A nanobody against a DnaJ domain

The site on this DnaJ domain-containing protein from Bacillota poses a problem of mixed chemistry. Its helices display aromatic rings among acidic and basic side chains, and an adjoining loop presents histidine, proline and aspartate in a row. A binder has to cover the nonpolar surfaces while leaving the nearby charges either a partner or access to water.

Target sequence: MNDEEFRRTFGGYQGQQQGYGGYGQGSYANPLNDFKTKYKESCEVLGIPEDTNIYEVKTAYRKMAKKYHPDINKDPGATEMFQKINEAYEFLSEENINRYKQMNKN

Starting nanobody sequence: EVQLLESGGGEVQPGGSLRLSCAASGFTIHKAIMSWYRQAPGKQREWVSVILLDGYTLYAESVKGRFTISRDNAKNTLYLQMSSLRAEDTAVYYCAKKVFYREGGIVEKRNYWGQGTLVTVKP

Backbone model:
């Protein structure tokens, strides 16, 4: 994994508040809750359990991306869903899956 | 500063093969959804193939089994290997990077396009 891929996959902060700039601009609780929220949303987008692994993520990604690819699927909303599927795939790296499991230990 | 430069087009006999290349700059190709499109004279631009973020590939029915999309991350280059070429494959071929943006609460898509490379399959 190169440094760019690491930085993109280690993106707990980037996915939630990037558009507003400034430190602490979110109205939310701490960054750990933002990470859990993004993780759960990503699993929901891909239709997979939160107790997942990288192989399940890739399998779901391919199925969903094929279904909603905007050059294949012309339905309204396909473009937005396709973007969400790609964002979910990028977030559900092996590192973030392991991080989520550690947070739920015990 | 995204730039896409296609090459490898030319004239070929029916049943022949060509490999198209698309040199990318201004972004990292394996972190983007990359596609090939083509436009025949008098027709609308049509999708040919896509390579997804994880490397999975999809093809239009008209080219399945004959065309192969691939990428070389070290060279930041996208490829289209074309074989068993037919007269209907004659077109200008375009490399594309798909981008998403939000306008008025609706997610929209756009492609960055290259200049294109002409493929002519002679009768």
């Amino acid at each position: 994994m190169n440094d760019e891929e690491f930085r993109r996959t280690f993106g707990g902060y980037q996915g939630q508040q990037q558009g507003y700039g400034g430190y602490g601009q979110g109205s939310y609780a701490n960054p750990l809750n933002d990470f859990k929220t993004k993780y759960k949303e990503s699993c929901e987008v891909l239709g997979i359990p939160e107790d997942t692994n990288i192989y399940e993520v890739k399998t779901a990604y391919r199925k969903m991306a094929k279904k909603y690819h905007p050059d294949i699927n012309k339905d309204p909303g396909a473009t937005e869903m396709f973007q969400k599927i790609n964002e979910a795939y990028e977030f559900l790296s092996e590192e973030n899956i392991n991080r989520y499991k550690q947070m739920n230990k015990n | 500063e995204v730039q896409l430069l296609e090459s490898g087009g030319g004239e070929v006999q029916p049943g022949g093969s060509l490999r198209l290349s698309c040199a990318a700059s201004g972004f990292t190709i394996h972190k983007a959804i990359m596609s090939w499109y083509r436009q025949a004279p008098g027709k609308q631009r049509e999708w040919v193939s896509v390579i997804l973020l994880d490397g999975y590939t999809l093809y239009a029915e008209s080219v399945k089994g004959r065309f192969t999309i691939s990428r070389d991350n070290a060279k930041n280059t996208l490829y289209l290997q074309m074989s068993s070429l037919r007269a209907e494959d004659t077109a200008v071929y375009y490399c594309a990077k798909k981008v998403f943006y939000r306008e008025g609460g609706i997610v929209e898509k756009r492609n960055y396009w290259g200049q294109g490379t002409l493929v002519t399959v002679k009768p």

All structures and binding outcomes here are computed, and none is measured. Numbering runs sequentially along each chain, with no antibody scheme, and residues belong to the binder unless assigned to the target.

In the starting model, CDR2 lies against target Y61, R62 and Y89, framework Y37 and W47 meet target D71, and CDR3 reaches from that loop to target F82 and Q83. Each variant is built on and compared with the incumbent, the best design so far.

The K31R variant is assessed first, and its predicted binding is on par with that of the start. In CDR1, K31 only grazes target E90, and arginine finds no lasting partner as the pose shifts. Neither basic side chain appears to contribute much, and K31 stays.

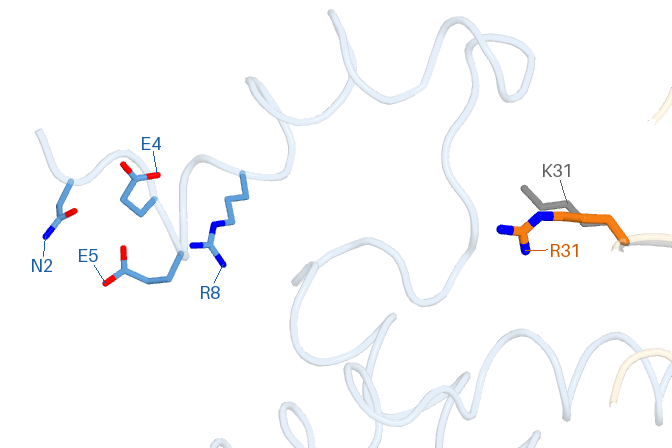
K31R with target N2, E4, E5 and R8, showing the old side chain in gray, the new one in orange and target residues in blue. These views use one predicted model apiece and draw its polar contacts as dashes; only those that persist from model to model count as bonds in the text.

Given K98E, the model expects greatly improved binding. In CDR3, K98 rests on target P70 and forms a salt bridge with target D71. Glutamate instead hydrogen bonds to target H69, despite the like charge of target D71 nearby. The pose shifts, and K109 takes over the salt bridge. Lysine may fit poorly at 98, with the aspartate better served from 109. This variant becomes the incumbent.

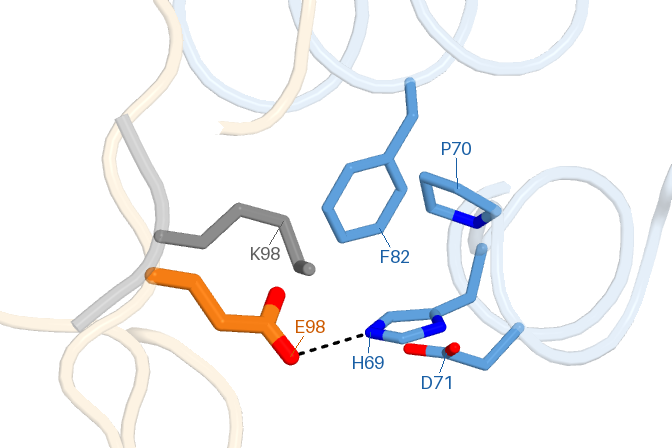
K98E with target H69, P70, D71 and F82.

Binding is evaluated for V50A with Y56L, and the pair hurts it in the prediction. In CDR2, V50 sits against target H69, which alanine hardly reaches. L56 keeps the tyrosine's contact with target R62 and adds target K66. The pose shifts, bringing W47 and L58 against target H69, apparently without making up for the smaller side chains. Neither change is kept.

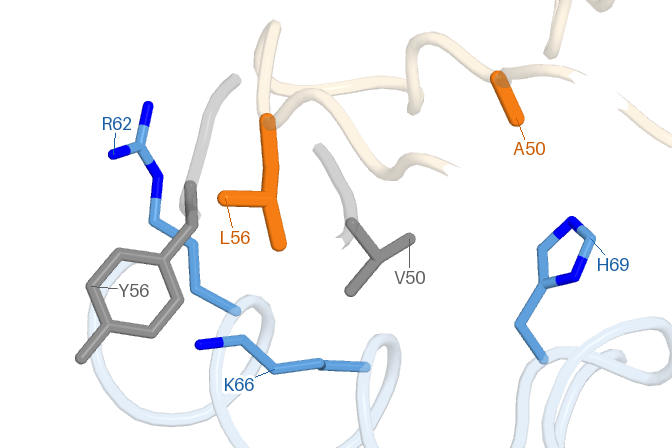
Y56L and V50A with target R62, K66 and H69.

Together, Y56N, E98A and F100V seem to hurt modelled binding severely. In the incumbent, Y56 lies against target R62, E98 bonds to target H69, and F100 covers target T79, F82 and Q83. The variant cannot be placed reliably, so its contacts are unknown. Removing both rings and a hydrogen bond acceptor may strip away too much interface.

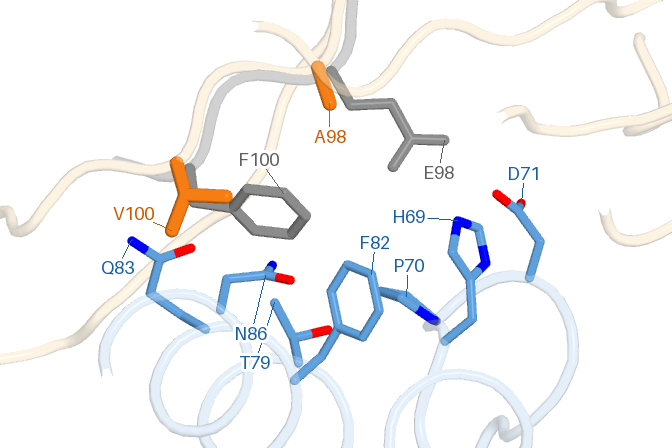
F100V and E98A laid onto the earlier pose, with target H69, P70, F82 and Q83.

If Y56F and F100L are introduced, binding is predicted to stay about the same. F56 still meets target R62, suggesting that the tyrosine hydroxyl is dispensable. L100 lets go of target T79 but retains target F82 and Q83, so a sizeable aliphatic group seems adequate here. The incumbent stands.

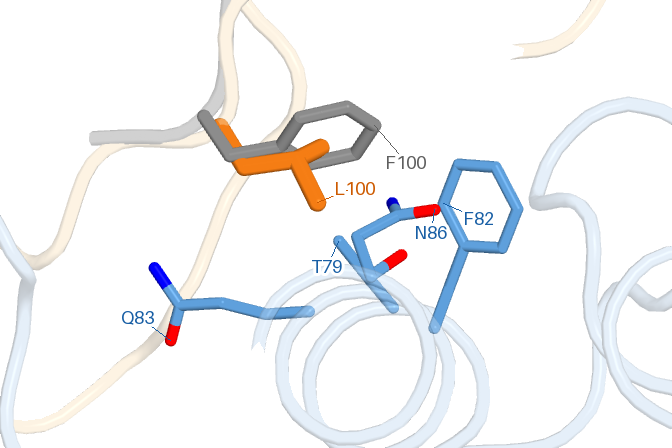
F100L with target T79, F82, Q83 and N86, the old binder laid onto the new pose.

For the variant with H30S, I33L and Y101L, predicted binding is stronger than the incumbent's. Positions 30 and 101 have no persistent target contact before or after, while leucine at 33 in CDR1 touches target F82 as isoleucine does. Elsewhere, L52 gains target A65 and F100 gains target P70, while V50 loses target H69. Subtle repacking may explain the gain, though no single change can be credited. All three carry forward.

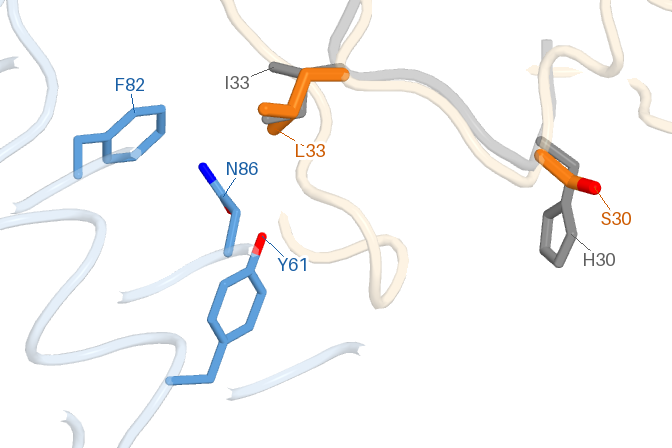
I33L and H30S with target Y61, F82 and N86.

Given L58Y, R102N and K109A, the model expects sharply diminished binding. Y58 preserves the leucine's contact with target K66 and adds a hydrogen bond to the backbone of target R62. In CDR3, however, the salt bridges from R102 to target E80 and from K109 to target D71 disappear. Their loss plausibly outweighs the new bond, and the variant is set aside.

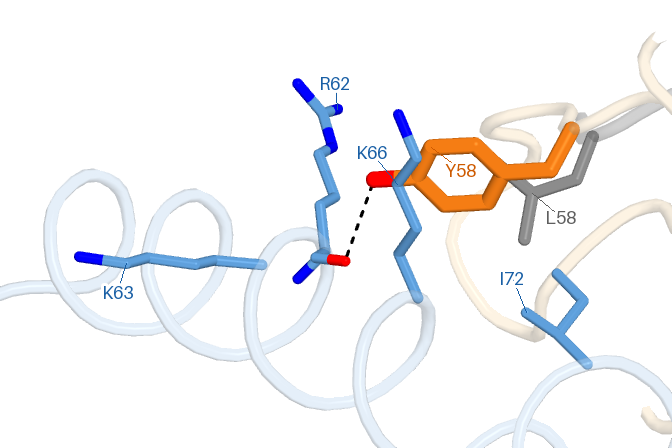
L58Y with target R62, K63, K66 and I72.

Evaluated alone, L33W hurts computed binding badly. Tryptophan trades the leucine's contact with target F82 for packing and a hydrogen bond at target N86. Meanwhile L53 loses its hold on target Y61 and N86, including its backbone hydrogen bond to the tyrosine. The bulky indole seems to crowd CDR2 out of its seat, and L33 stays.

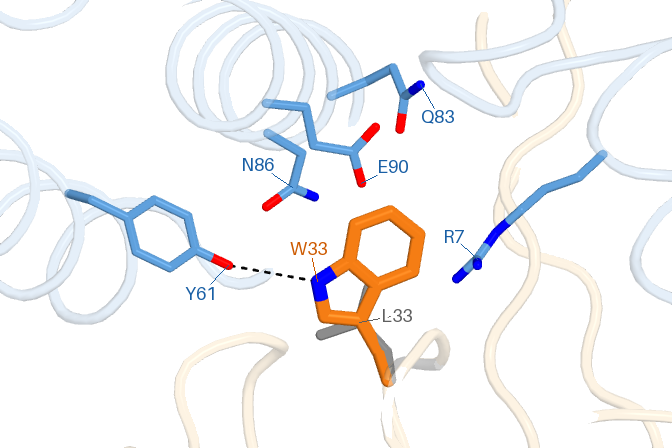
L33W with target Y61, Q83, N86 and E90, the old binder laid onto the new pose.

The combination of L33I, E98K and F100L appears to do great harm to predicted binding. I33 still meets target F82, but L100 retains only target Q83 from the phenylalanine's broad footprint. K98 gives up the hydrogen bond to target H69 and merely brushes target F82, without regaining its salt bridge. This agrees with lysine being a poor fit at 98, although the other changes may contribute.

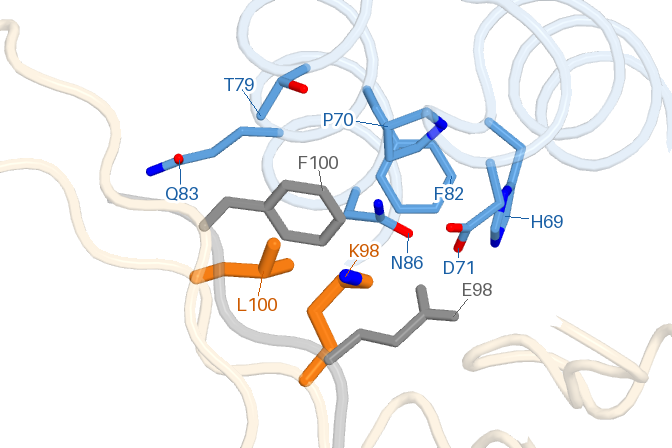
F100L and E98K with target H69, P70, D71, F82 and Q83.

If Y56G, F100L and K109D enter the binder, binding is expected to weaken greatly. No dependable pose emerges. Glycine removes the ring that lies on target R62, leucine reduces the side chain over target F82, and aspartate puts an acid where K109 pairs with target D71. Lost packing and charge repulsion are both plausible causes.

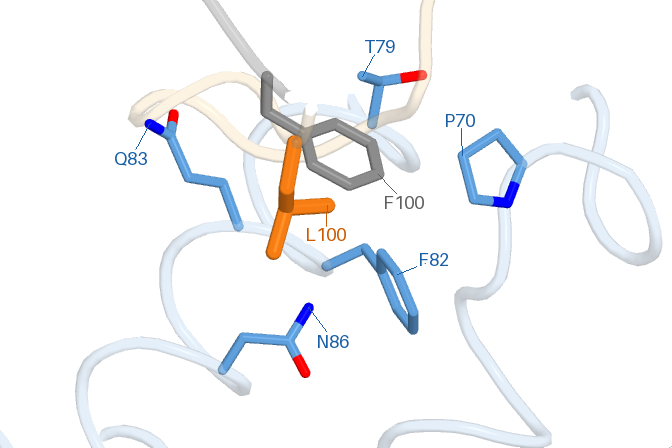
F100L laid onto the earlier pose, with target P70, T79, F82 and Q83.

With F100L assessed by itself, predicted binding is level with the incumbent's. Leucine holds target F82 and Q83 and releases target P70 and T79, while K109 gains contact with that proline. An aromatic ring thus seems unnecessary at 100, which implicates the accompanying changes in the two preceding variants. The incumbent keeps F100.

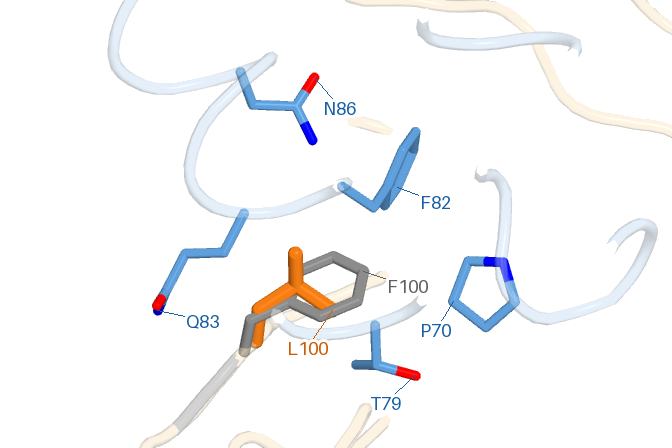
F100L with target P70, T79, F82, Q83 and N86.

Given L53S, V107H and K109Y, the model expects much poorer binding. In the incumbent, L53 nestles among target Y61, N86, Y89 and E90, V107 lies along target T79, E80 and Q83, and K109 pairs with target D71. The variant's placement is uncertain, but serine presumably cannot fill the leucine's space, and tyrosine cannot supply the lysine's charge.

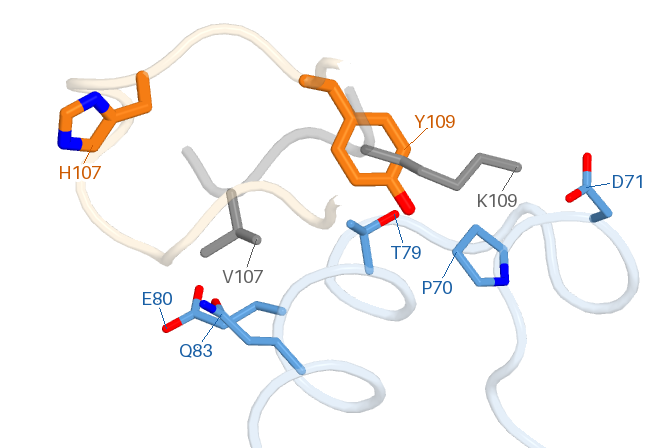
K109Y and V107H laid onto the earlier pose, with target D71, T79, E80 and Q83.

Binding is computed for L53K with Y56D, and it suffers heavily. K53 keeps the backbone hydrogen bond to target Y61 and gains a salt bridge with target E90, but loses the leucine's packing against target Y61 and N86. D56 touches target R62, as the tyrosine does, without forming a salt bridge. Complementary charge seems a poor substitute for nonpolar surface in this part of CDR2.

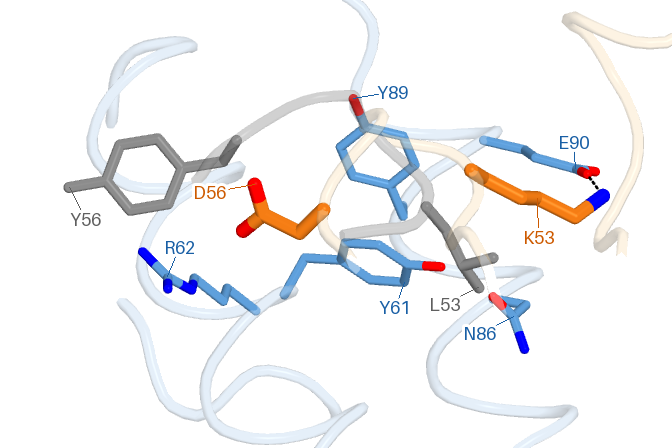
L53K and Y56D with target Y61, R62, N86, Y89 and E90.

The Y56E and R102H changes seem to cost a great deal of predicted affinity. E56 remains against target R62, again with no salt bridge to replace the ring. Histidine, shorter than arginine and mostly neutral, loses the pairing with target E80 and finds no stable alternative. Either change could account for the drop.

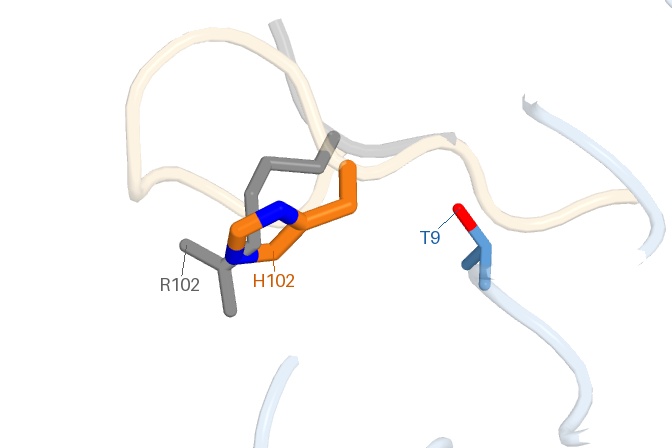
R102H with target T9, the old binder laid onto the new pose.

If L52Y and F100G are introduced, modelled binding falls steeply. L52 fits against target Y61 and A65, where tyrosine may be too large, and glycine at 100 leaves no side chain to cover target F82 and Q83. Without a trustworthy pose for the variant, both explanations rest on the incumbent's contacts alone.

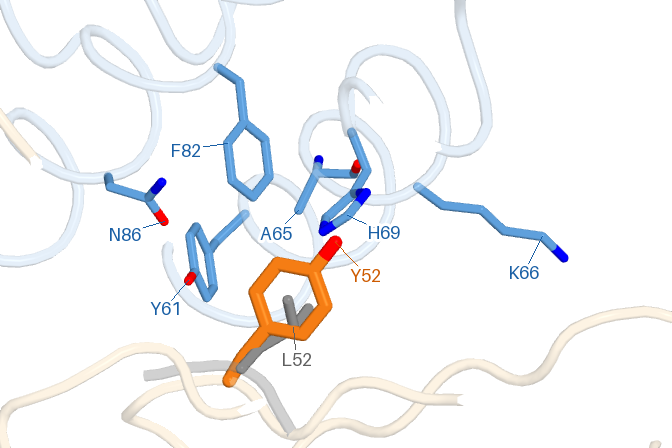
L52Y laid onto the earlier pose, with target Y61, A65, K66 and H69.

The variant carrying E98M and E108K has stronger predicted binding than the incumbent. Methionine gives up the hydrogen bond to target H69, but settles against target P70 and F82 and removes a negative charge from beside target D71. Position 108 only skims target T79 with either residue. L33 gains target N86 and V50 regains target H69, while F100 loses target P70 and V107 loses target Q83. The contacts point to a better nonpolar fit at 98, though the charge reversal at 108 may also matter. Both changes join the incumbent.

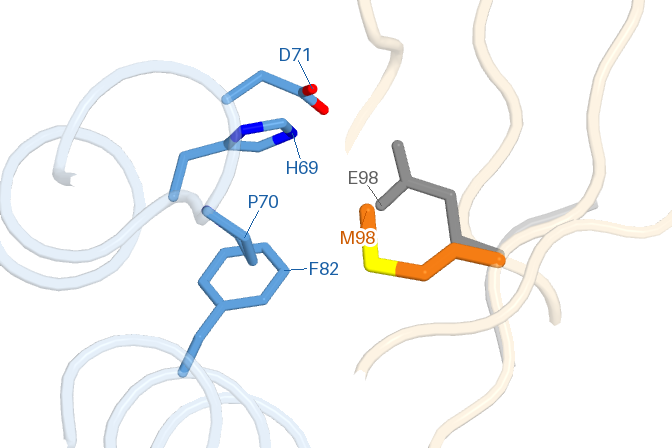
E98M with target H69, P70, D71 and F82.

Given L33K and D54N, the model expects greatly reduced binding, and it settles on no reliable arrangement. Lysine brings a charge to where L33 meets target F82 and N86, while asparagine removes the charge that pairs D54 with target R62. Each is a plausible mismatch, but their effects cannot be separated.

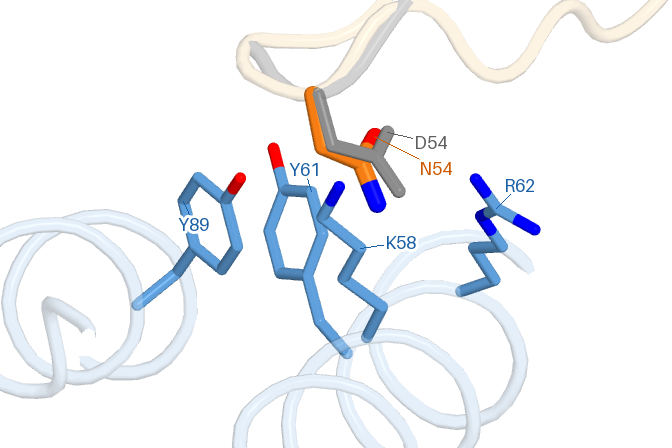
D54N laid onto the earlier pose, with target K58, Y61, R62 and Y89.

Binding is evaluated for L52G, L58V and V107M, which together hurt it severely in the model. Glycine loses the leucine's contact with target A65 and scarcely reaches target Y61. V58 keeps target K66 and adds target I72, while M107 adds target Q83. The pose shifts, with Y56 spreading onto target Y61, A65 and K66 and W47 leaving target H69. A gap at 52 may drive this rearrangement, which the added contacts apparently cannot offset.

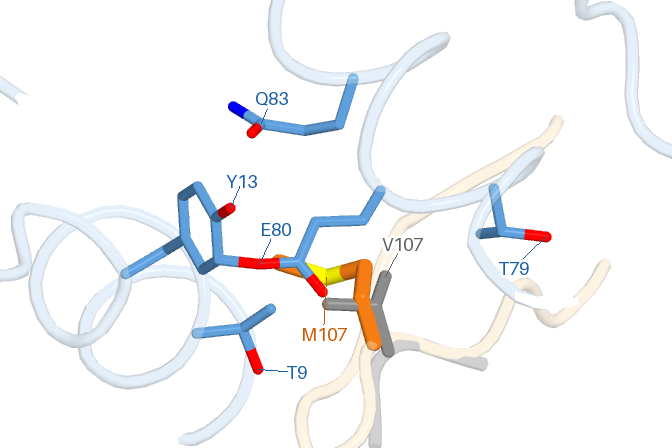
V107M with target T79, E80 and Q83, the old binder laid onto the new pose.

The L53Y and D54W changes seem to weaken predicted binding drastically, leaving no credible pose. Both original residues fit against target Y61 and Y89, and D54 also pairs with target R62. Large rings probably overfill this space while forfeiting the salt bridge. The incumbent is unchanged.

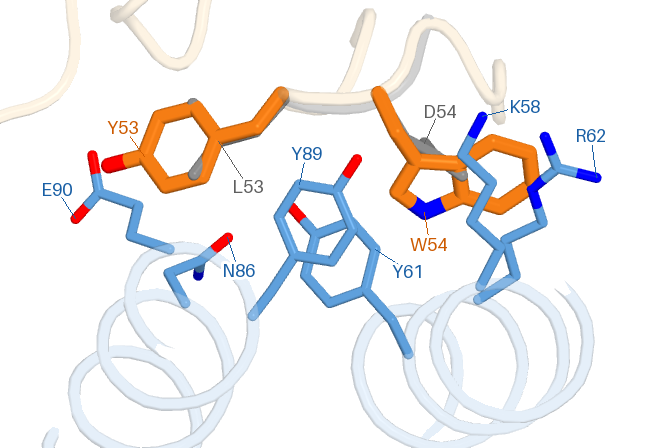
D54W and L53Y laid onto the earlier pose, with target Y61, R62, Y89 and E90.

The best design of the series carries H30S, I33L, K98M, Y101L and E108K relative to the start. Its predicted binding is far better than the start's, and its interface is modelled with confidence.

Final nanobody sequence: EVQLLESGGGEVQPGGSLRLSCAASGFTISKALMSWYRQAPGKQREWVSVILLDGYTLYAESVKGRFTISRDNAKNTLYLQMSSLRAEDTAVYYCAKMVFLREGGIVKKRNYWGQGTLVTVKP

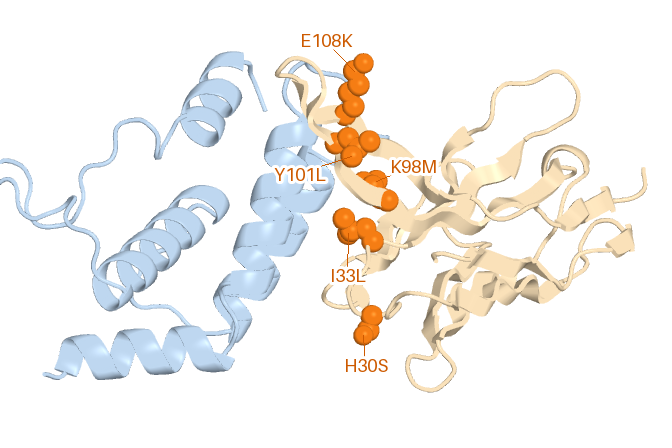
The whole final complex, with the target in pale blue, the binder in pale orange and side chains that differ from the start as orange spheres.

Against this target, the predictions favor a core of medium-sized nonpolar side chains. L33 meets target F82 and N86, V50 meets target H69, L52 covers target Y61 and A65, and L53 sits against target Y61 and Y89. At 98, glutamate ranks far above lysine, and methionine, tested only alongside E108K, ranks higher still. Position 100 accepts phenylalanine or leucine over target F82 and Q83, while 56 appears to prefer an aromatic ring against target R62.

Around that core, the favored designs keep D54 paired with target R62, R102 with target E80, and K109 with target D71, where framework Y37 and W47 also hold the loop. Much of this evidence comes from combined changes, so individual requirements remain inferences. The predictions argue against bulky rings at 33 and 52 through 54, glycine at the packing positions, charges at 33, 53 or 56, and loss of the surrounding salt bridges. They give little reason to accept a new hydrogen bond or charge pair at the expense of the close packing around target Y61 and F82.